# A minibinder for the helical face of a Fic protein

The binder covered a mostly helical surface of Fic (filamentation induced by cAMP protein) from Pseudomonadota. A hydrophobic strip ran along this surface, with acidic side chains near one end and amides and a short loop near the other.

Target sequence: MLYMLDAVEKTAAEGITTIQDINSLLLDYKHCIRAKHKFYSQDLINNLFSYPYTKIEFVQHDLKVSRLTATRYLDVLAEDGLLVKRKFGRSNHYINEPLFRILTGEPPPTGE

Starting binder, 90 residues: SLIRKIRRAIKKVIKFLRLAKKLIRNLRNDDEDDDEDDEEDEEEEEEEEEEDDEDDDEHNIVVRLLRRQGRMVKRQLKILRRMLRAAERA

In silico complex, binder last:
């Protein structure tokens, strides 16, 4: 019984820390993108935080923009250091590395 | 003591649920400073339960994970509250 109480408390505490880390990261990304780029939108932020990675096709769908526009947005964010561009198989992935670390506890794999 | 441990666990579980709900709101809203003094809420009555669709309809995997974990934690909260009442009656 007491062991189960300790486990519940520890798991809740770890979850609280994870949520706080994600929220801080979310605010940092919002502020960085707003300060530098007119293309900021809530749909972009939602896309970047929906998975620990994103792709050109995801941005096209979520933001309703052309492939050229989606590519430009993602490449600019990678130049800013907010995303890391990696190739897995035949496609490029843009990784939200801090989010990946928060969710998994590990750095993302190297694509090449 | 046992009662103190149970109360501490309940407090952390409630805090987790409150912060998870706030994060889900932030992921869906474009607000910069919407978390002004939300942290001093002491106890929240669970009012509306998410029972619409399954979390498979949510594209945001962070939101889906938070909702799934929230359902598990709410079950734990019910158990903890029952244990507390029993311990206080003894």

The binder's first helix laid Phe16, Leu19 and Leu23 along the strip formed by target Ile16, Ile19 and Ile22, while its Lys5 and Arg8 paired with target Asp6 and Glu9. After a long acidic loop, its second helix ran back from target Ser50 and Tyr51 toward the target's N terminus. All structures and binding effects here were computed, not measured. Each variant changed the binder that was best at the time, called the baseline.

Variant 1. What Leu80Val produced was weaker predicted binding. In the second helix, Leu80 had only grazed target Leu5 and Val8, yet with valine the binder could not be placed reliably. Valine is shorter and less suited to helices, so the cost may have come through the binder's own structure.

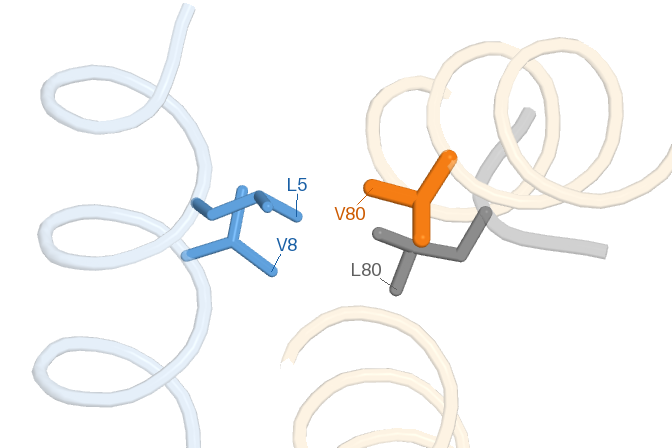
Leu80Val beside target Leu5 and Val8, with the old side chain gray, the new one orange and target residues blue. Each close-up shows one of several predicted models, with close polar atoms joined by dashes; the description keeps to bonds found in a majority of the models.

Variant 2. Consider Lys15Tyr/Leu23Phe/Leu80Val: it greatly hurt predicted binding. Binder Lys15 had rested on target Ile16, and binder Leu23 on target Ile19, Ile22 and Asn23. No dependable pose remained. The new rings may have crowded the strip, but their effects could not be separated from each other or from the already unfavorable Leu80Val.

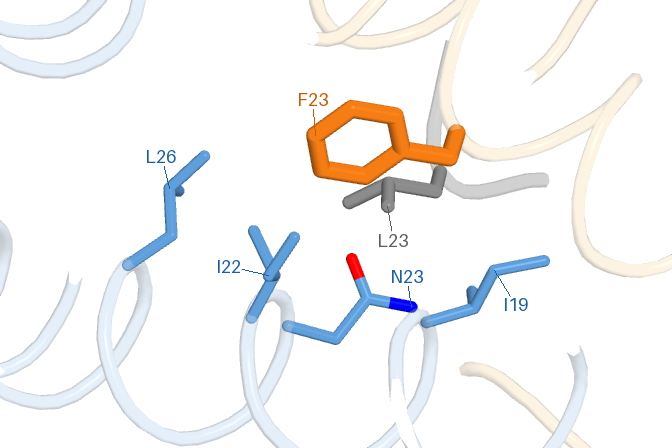
Leu23Phe among target Ile19, Ile22, Asn23 and Leu26.

Variant 3. Predicted binding strength for Arg28Tyr/Arg64Gly was lower than for the baseline. In the binder's loop, Tyr28 lay against target Asn46, which arginine had only brushed, and binder Asn60 gained a hydrogen bond to target Ser50. These gains did not explain the loss. Binder position 64 had no lasting target contact either way, but glycine may have destabilized the second helix.

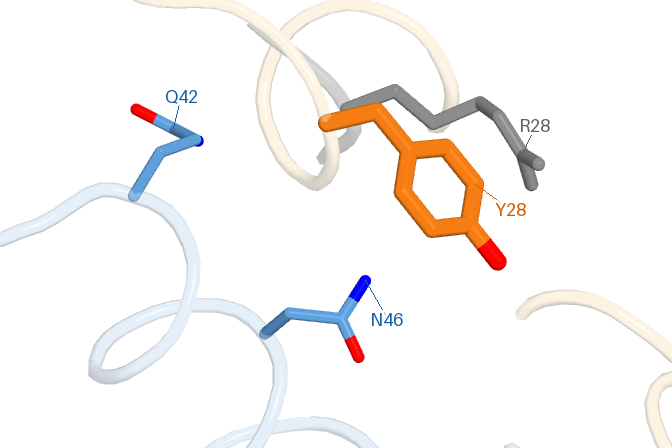
Arg28Tyr beside target Gln42 and Asn46.

Variant 4. For Lys5Arg/Ile61Phe, the computed verdict was roughly neutral. Binder Arg5 kept the salt bridge to target Asp6, and binder Phe61 kept both the backbone hydrogen bond to target Ser50 and the packing against target Tyr51. Binder Met83 lost contact with target Leu5, but each replacement apparently did its predecessor's job.

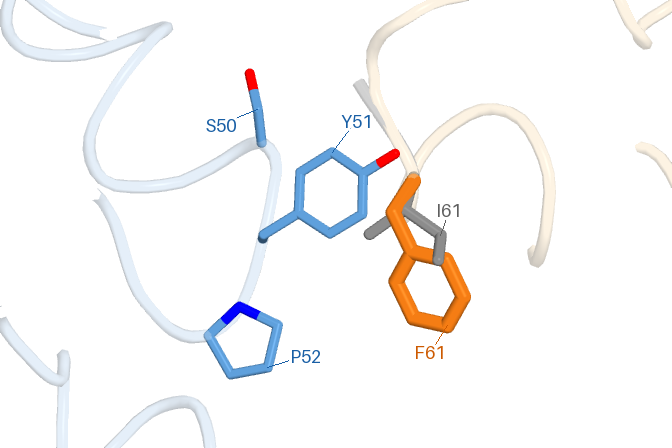
Ile61Phe beside target Ser50, Tyr51 and Pro52.

Variant 5. Taken as a whole, Arg8His/Phe16Gln was predicted to bind about as tightly as the baseline. Binder His8 made a hydrogen bond to target Glu9 in place of a salt bridge. Binder Gln16 still met target Gly15 and Ile16 but no longer Ile19, and binder Lys12 came away from target Glu9. The surviving contacts may have been enough.

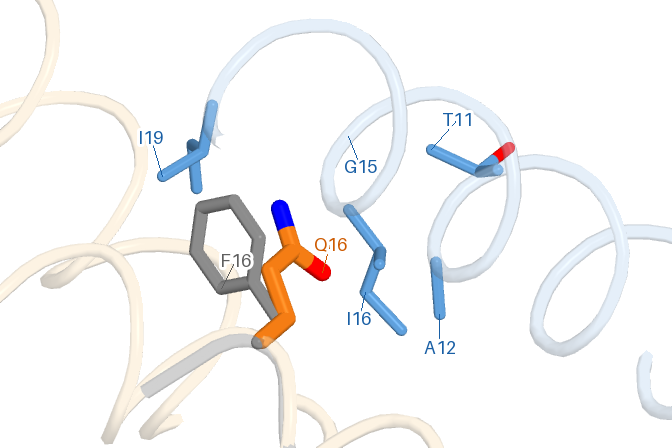
Phe16Gln near target Gly15, Ile16 and Ile19.

Variant 6. On Ile6Val, the predicted call was worse. Early in the binder's first helix, Ile6 had leaned on target Leu5, and with valine the complex became uncertain. Removing one carbon may have loosened the hydrophobic fit at this end.

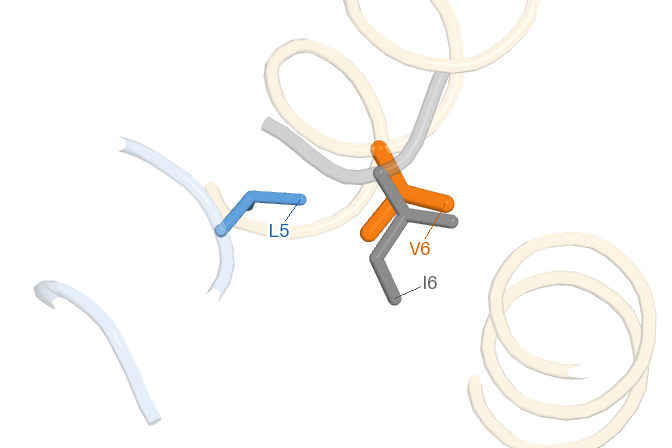
Ile6Val beside target Leu5.

Variant 7. What Asn29Arg/Glu32Met/Val62Ser yielded was far weaker predicted binding. In the binder's loop, Asn29 had skimmed target Gln42 and Glu32 had no regular partner. In its second helix, Val62 had sat lightly against target Ile22, Phe49, Ser50 and Leu103. No trustworthy pose emerged. A polar serine in that largely oily patch was a plausible cause, though it was never tested alone.

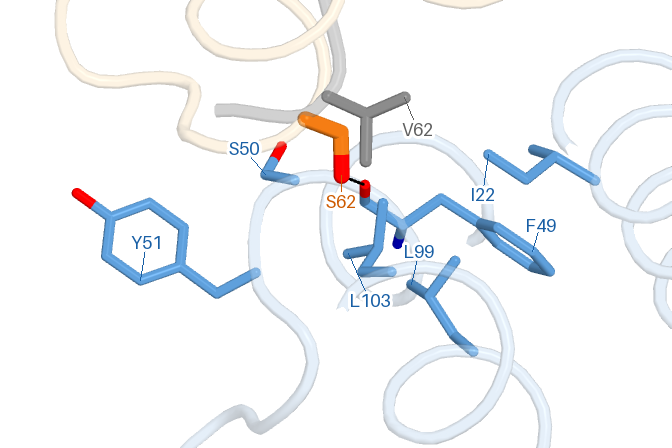
Val62Ser near target Ile22, Phe49, Ser50 and Leu103.

Variant 8. Take Arg28Pro/Ile61Pro: it badly hurt modelled binding. Binder Arg28 had made only glancing contacts, whereas the backbone of binder Ile61 had hydrogen-bonded to that of target Ser50. Proline lacks an amide hydrogen and restricts the backbone, so it may have broken that bond. With no reliable pose, either proline could have been responsible.

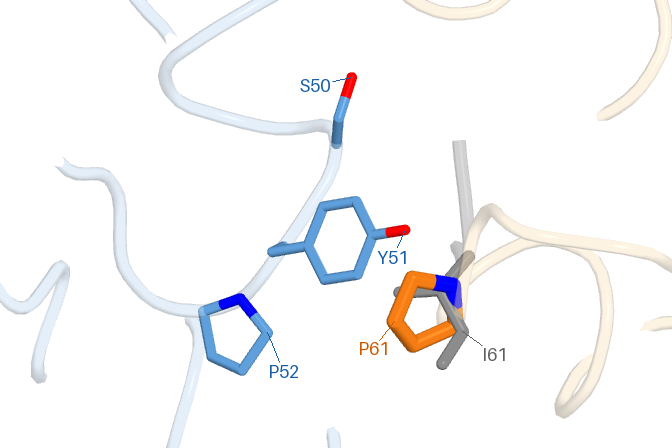
Ile61Pro beside target Ser50, Tyr51 and Pro52.

Variant 9. Computed binding strength for Leu19Lys was below that of the baseline. Binder Leu19 had nestled against target Ile16, Ile19 and Gln20, and the lysine version found no convincing placement. A charge facing two isoleucines would probably have to shed water without gaining a partner.

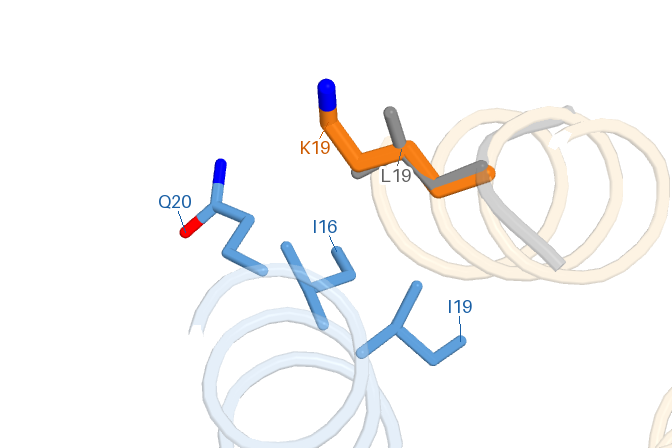
Leu19Lys facing target Ile16, Ile19 and Gln20.

Variant 10. For Lys5Arg/Lys12Ile/Glu32Leu, the predicted verdict was strongly favorable, and it became the baseline. Binder Ile12 covered target Ala12 as well as Glu9, while binder Arg5 kept the bridge to target Asp6. Leu32, in the binder's loop, showed no consistent contact at this stage, and binder Met83 shifted from target Leu5 to Met4. Extra hydrophobic cover from Ile12 was a reasonable explanation, but none of the three changes was isolated.

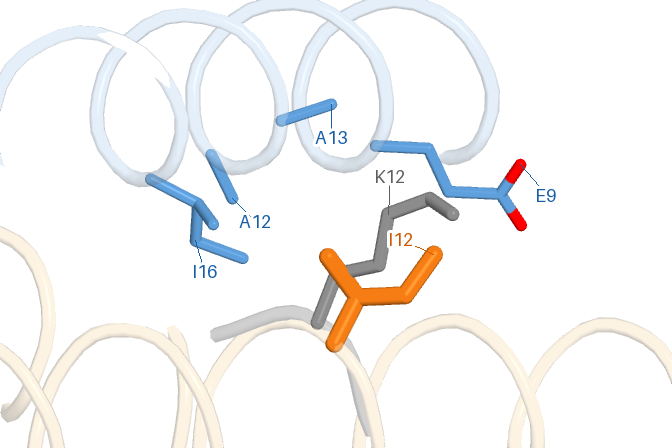
Lys12Ile near target Glu9, Ala12, Ala13 and Ile16.

Variant 11. As a pair, Lys15Arg/Ile79Met was predicted to bind more tightly than the baseline, and both changes were carried forward. Binder Arg15 lay on target Ile16 as lysine had. In the second helix, Met79 reached target Met4, whereas isoleucine had held no stable contact. Methionine's longer, flexible chain may have closed a gap, although arginine could also have contributed.

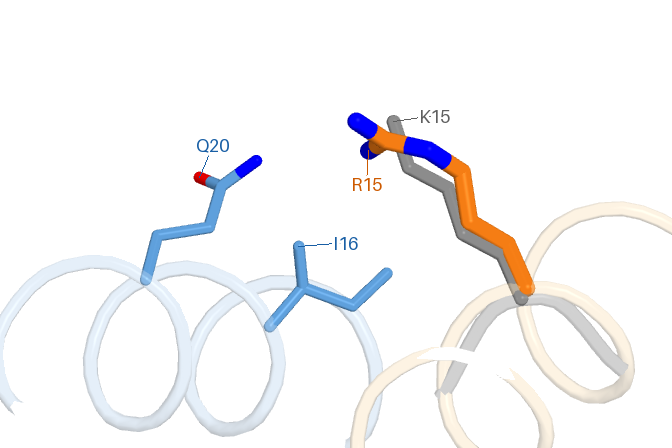
Lys15Arg beside target Ile16 and Gln20.

Variant 12. Now consider Arg15Gln/Met79Leu: it hurt predicted binding. Binder Gln15 still touched target Ile16, but binder Leu79 scarcely reached target Met4. This fitted the idea that reach mattered at position 79, without excluding a cost from losing the arginine.

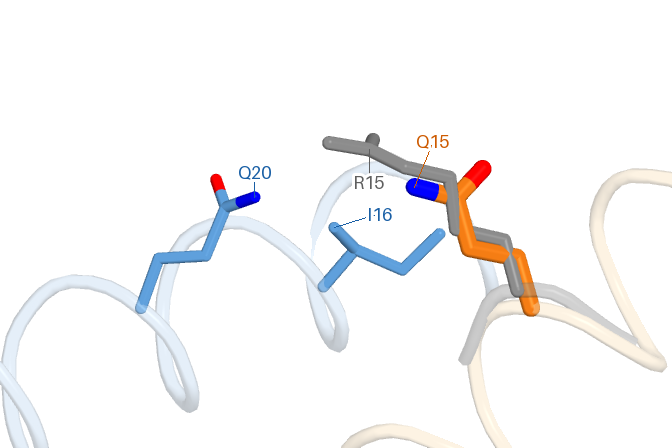
Arg15Gln beside target Ile16 and Gln20.

Variant 13. On Val62Gly/Leu80Ile, the computed call was much worse. Binder Val62 had by now settled against target Ile22 and Leu103, while binder Leu80 remained at the fringe of target Leu5 and Val8. The variant had no well-defined pose. Glycine probably removed useful packing and loosened the helix, though isoleucine, branched near the backbone like the valine tried at position 80, may have added to the loss.

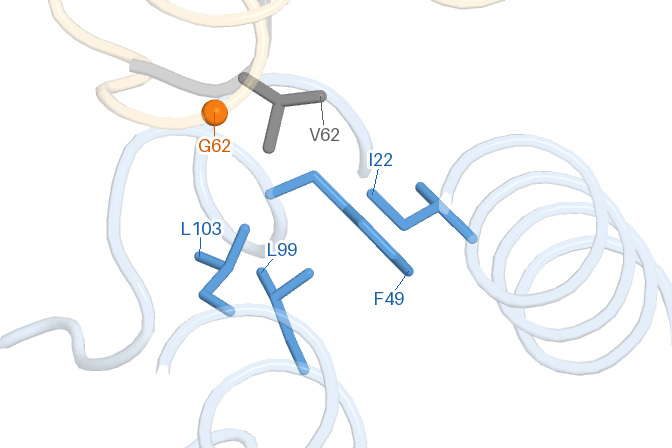
Val62Gly, laid onto the earlier design's pose, near target Ile22, Phe49, Leu99 and Leu103.

Variant 14. What Val73His produced was tighter predicted binding, making it the new baseline. Valine in the second helix had not engaged the target, but histidine lay against target Thr11 and Ala12. Binder Arg8 also regained packing against target Glu9. The larger, partly polar ring probably suited these small neighbors by spanning a distance that valine could not.

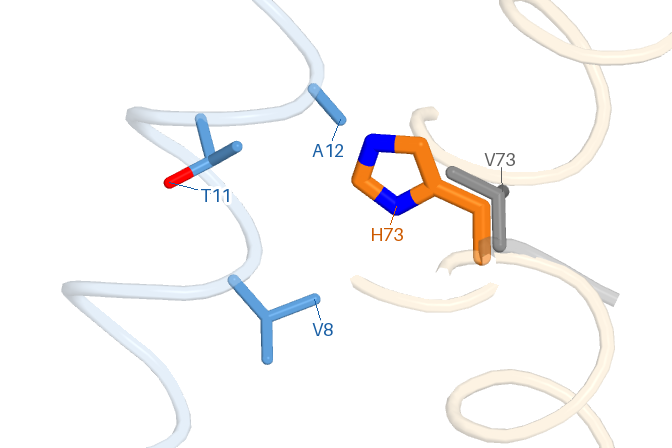
Val73His near target Val8, Thr11 and Ala12.

Variant 15. Turn to Lys11Arg/Gln76His: it left predicted binding about the same. Binder position 11 stayed clear of the target and kept its charge, while binder His76 rested on target Val8 just as glutamine had. Neither change appeared to offer anything new.

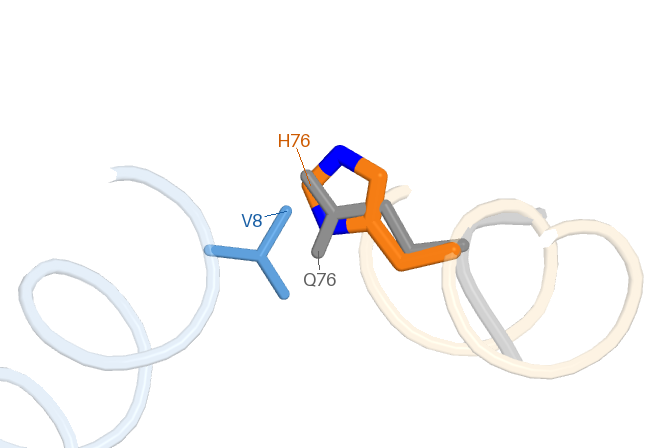
Gln76His beside target Val8.

Variant 16. Modelled binding strength for Ile61Met/Gln76His was about level with the baseline. Binder Met61 kept the contacts with target Ser50 and Tyr51 and extended to Pro52, while binder His76 again met target Val8. Binder Asn29 gained a backbone hydrogen bond to target Gln42. The added contacts brought no evident benefit.

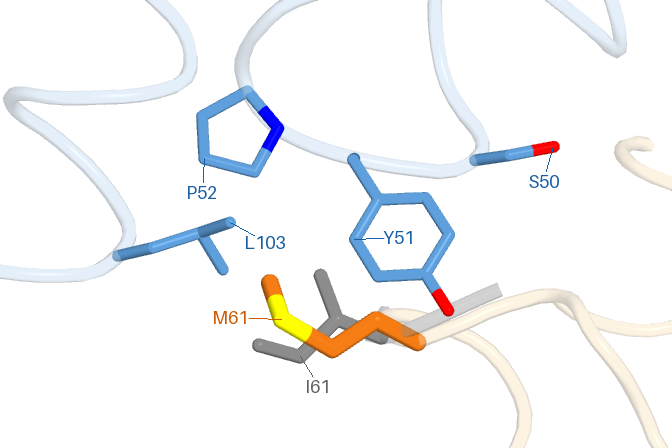
Ile61Met near target Ser50, Tyr51, Pro52 and Leu103.

Variant 17. For Asn29Thr/Asp35Pro/Ile61Met, the predicted verdict was essentially neutral. Binder Thr29 formed a backbone hydrogen bond to target Lys30, binder Leu27 regained one to target Gln42, and binder Met61 again reached target Pro52. Binder Pro35, like the aspartate before it, had no steady partner, and the long loop probably accommodated its rigidity.

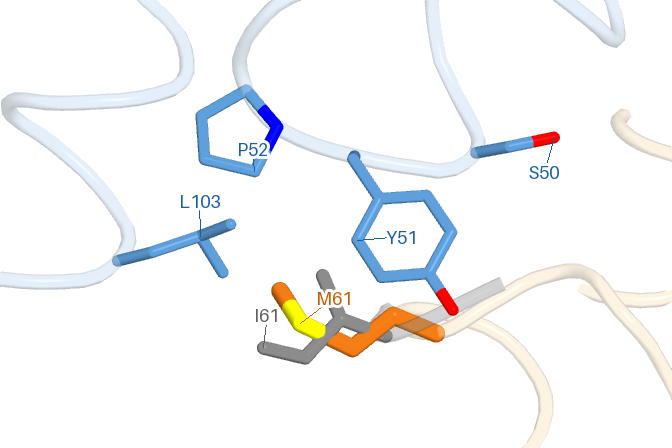
Ile61Met with target Ser50, Tyr51, Pro52 and Leu103.

Variant 18. Taken together, the changes in Arg8Leu/Leu23Gly were predicted to make binding far weaker than for the baseline. Binder Leu8 lost the salt bridge to target Glu9 and hardly touched it. Binder Gly23 gave up target Ile19 and Ile22, retaining only a trace of contact with Asn23. Since variant 5 had tolerated losing that bridge, suspicion fell more on glycine, which could both leave a cavity and weaken the helix.

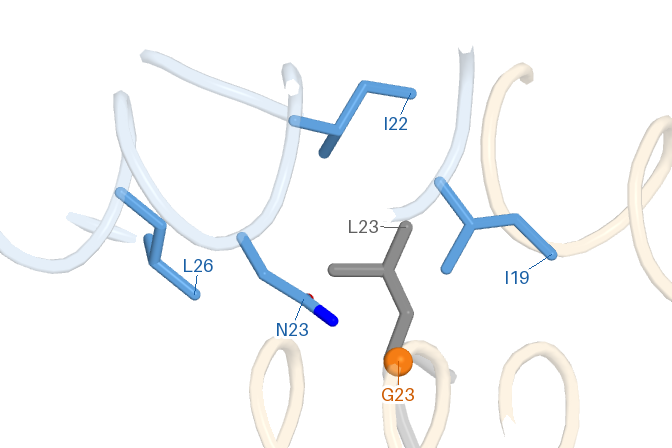
Leu23Gly among target Ile19, Ile22, Asn23 and Leu26.

Variant 19. On Ile61Met, the computed call was no real difference. Methionine once more added target Pro52 to the contacts with Ser50 and Tyr51. Isoleucine, phenylalanine and methionine all preserved the backbone hydrogen bond, suggesting that it mattered more than the exact hydrophobic side chain.

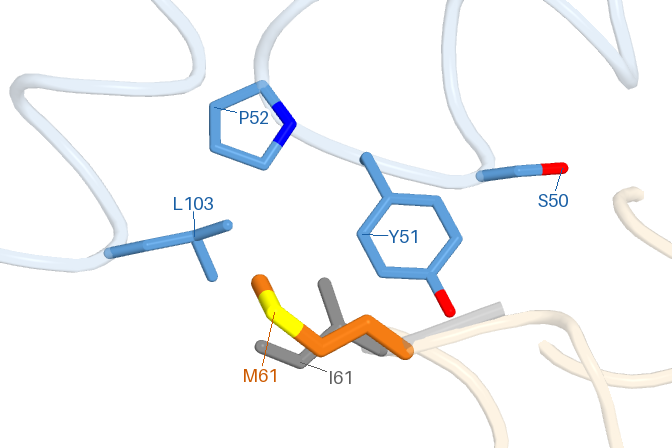
Ile61Met alongside target Ser50, Tyr51, Pro52 and Leu103.

The best design was variant 14, carrying Lys5Arg/Lys12Ile/Lys15Arg/Glu32Leu/Val73His/Ile79Met. Its predicted binding was far better than that of the starting design, and its interface was modelled with confidence. In that final model, binder Arg5 bridged to both target Asp6 and Glu9, and binder Leu32 lay against target Leu27.

Final binder: SLIRRIRRAIKIVIRFLRLAKKLIRNLRNDDLDDDEDDEEDEEEEEEEEEEDDEDDDEHNIVVRLLRRQGRMHKRQLKMLRRMLRAAERA

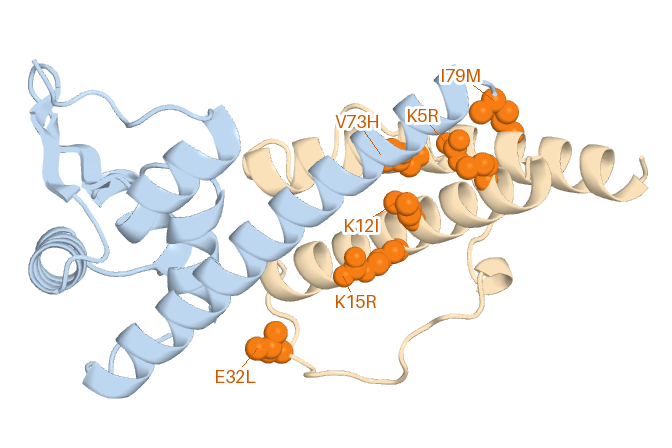
The final complex, with the target pale blue, the binder pale orange and side chains that differ from the start as orange spheres.

The predictions favored a binder that covered the target's hydrophobic strip and met its acidic end with positive charge. In the binder's first helix, that meant isoleucine at 6, leucines at 19 and 23, and a basic residue at 5, with Ile12 and Arg15 arriving in favorable combinations. Positions 8 and 16 tolerated a pair of polar replacements. In the second helix, the predictions favored a hydrophobic residue at 61 with its backbone free to bond to target Ser50, valine at 62, histidine at 73, methionine at 79 and leucine at 80. Of the gains, only His73 was demonstrated alone. The predictions disfavored lysine at binder position 19, valine at 6 or 80, and combinations that put glycine in a helix, proline at 28 and 61, serine at 62, or aromatic rings at 15 and 23.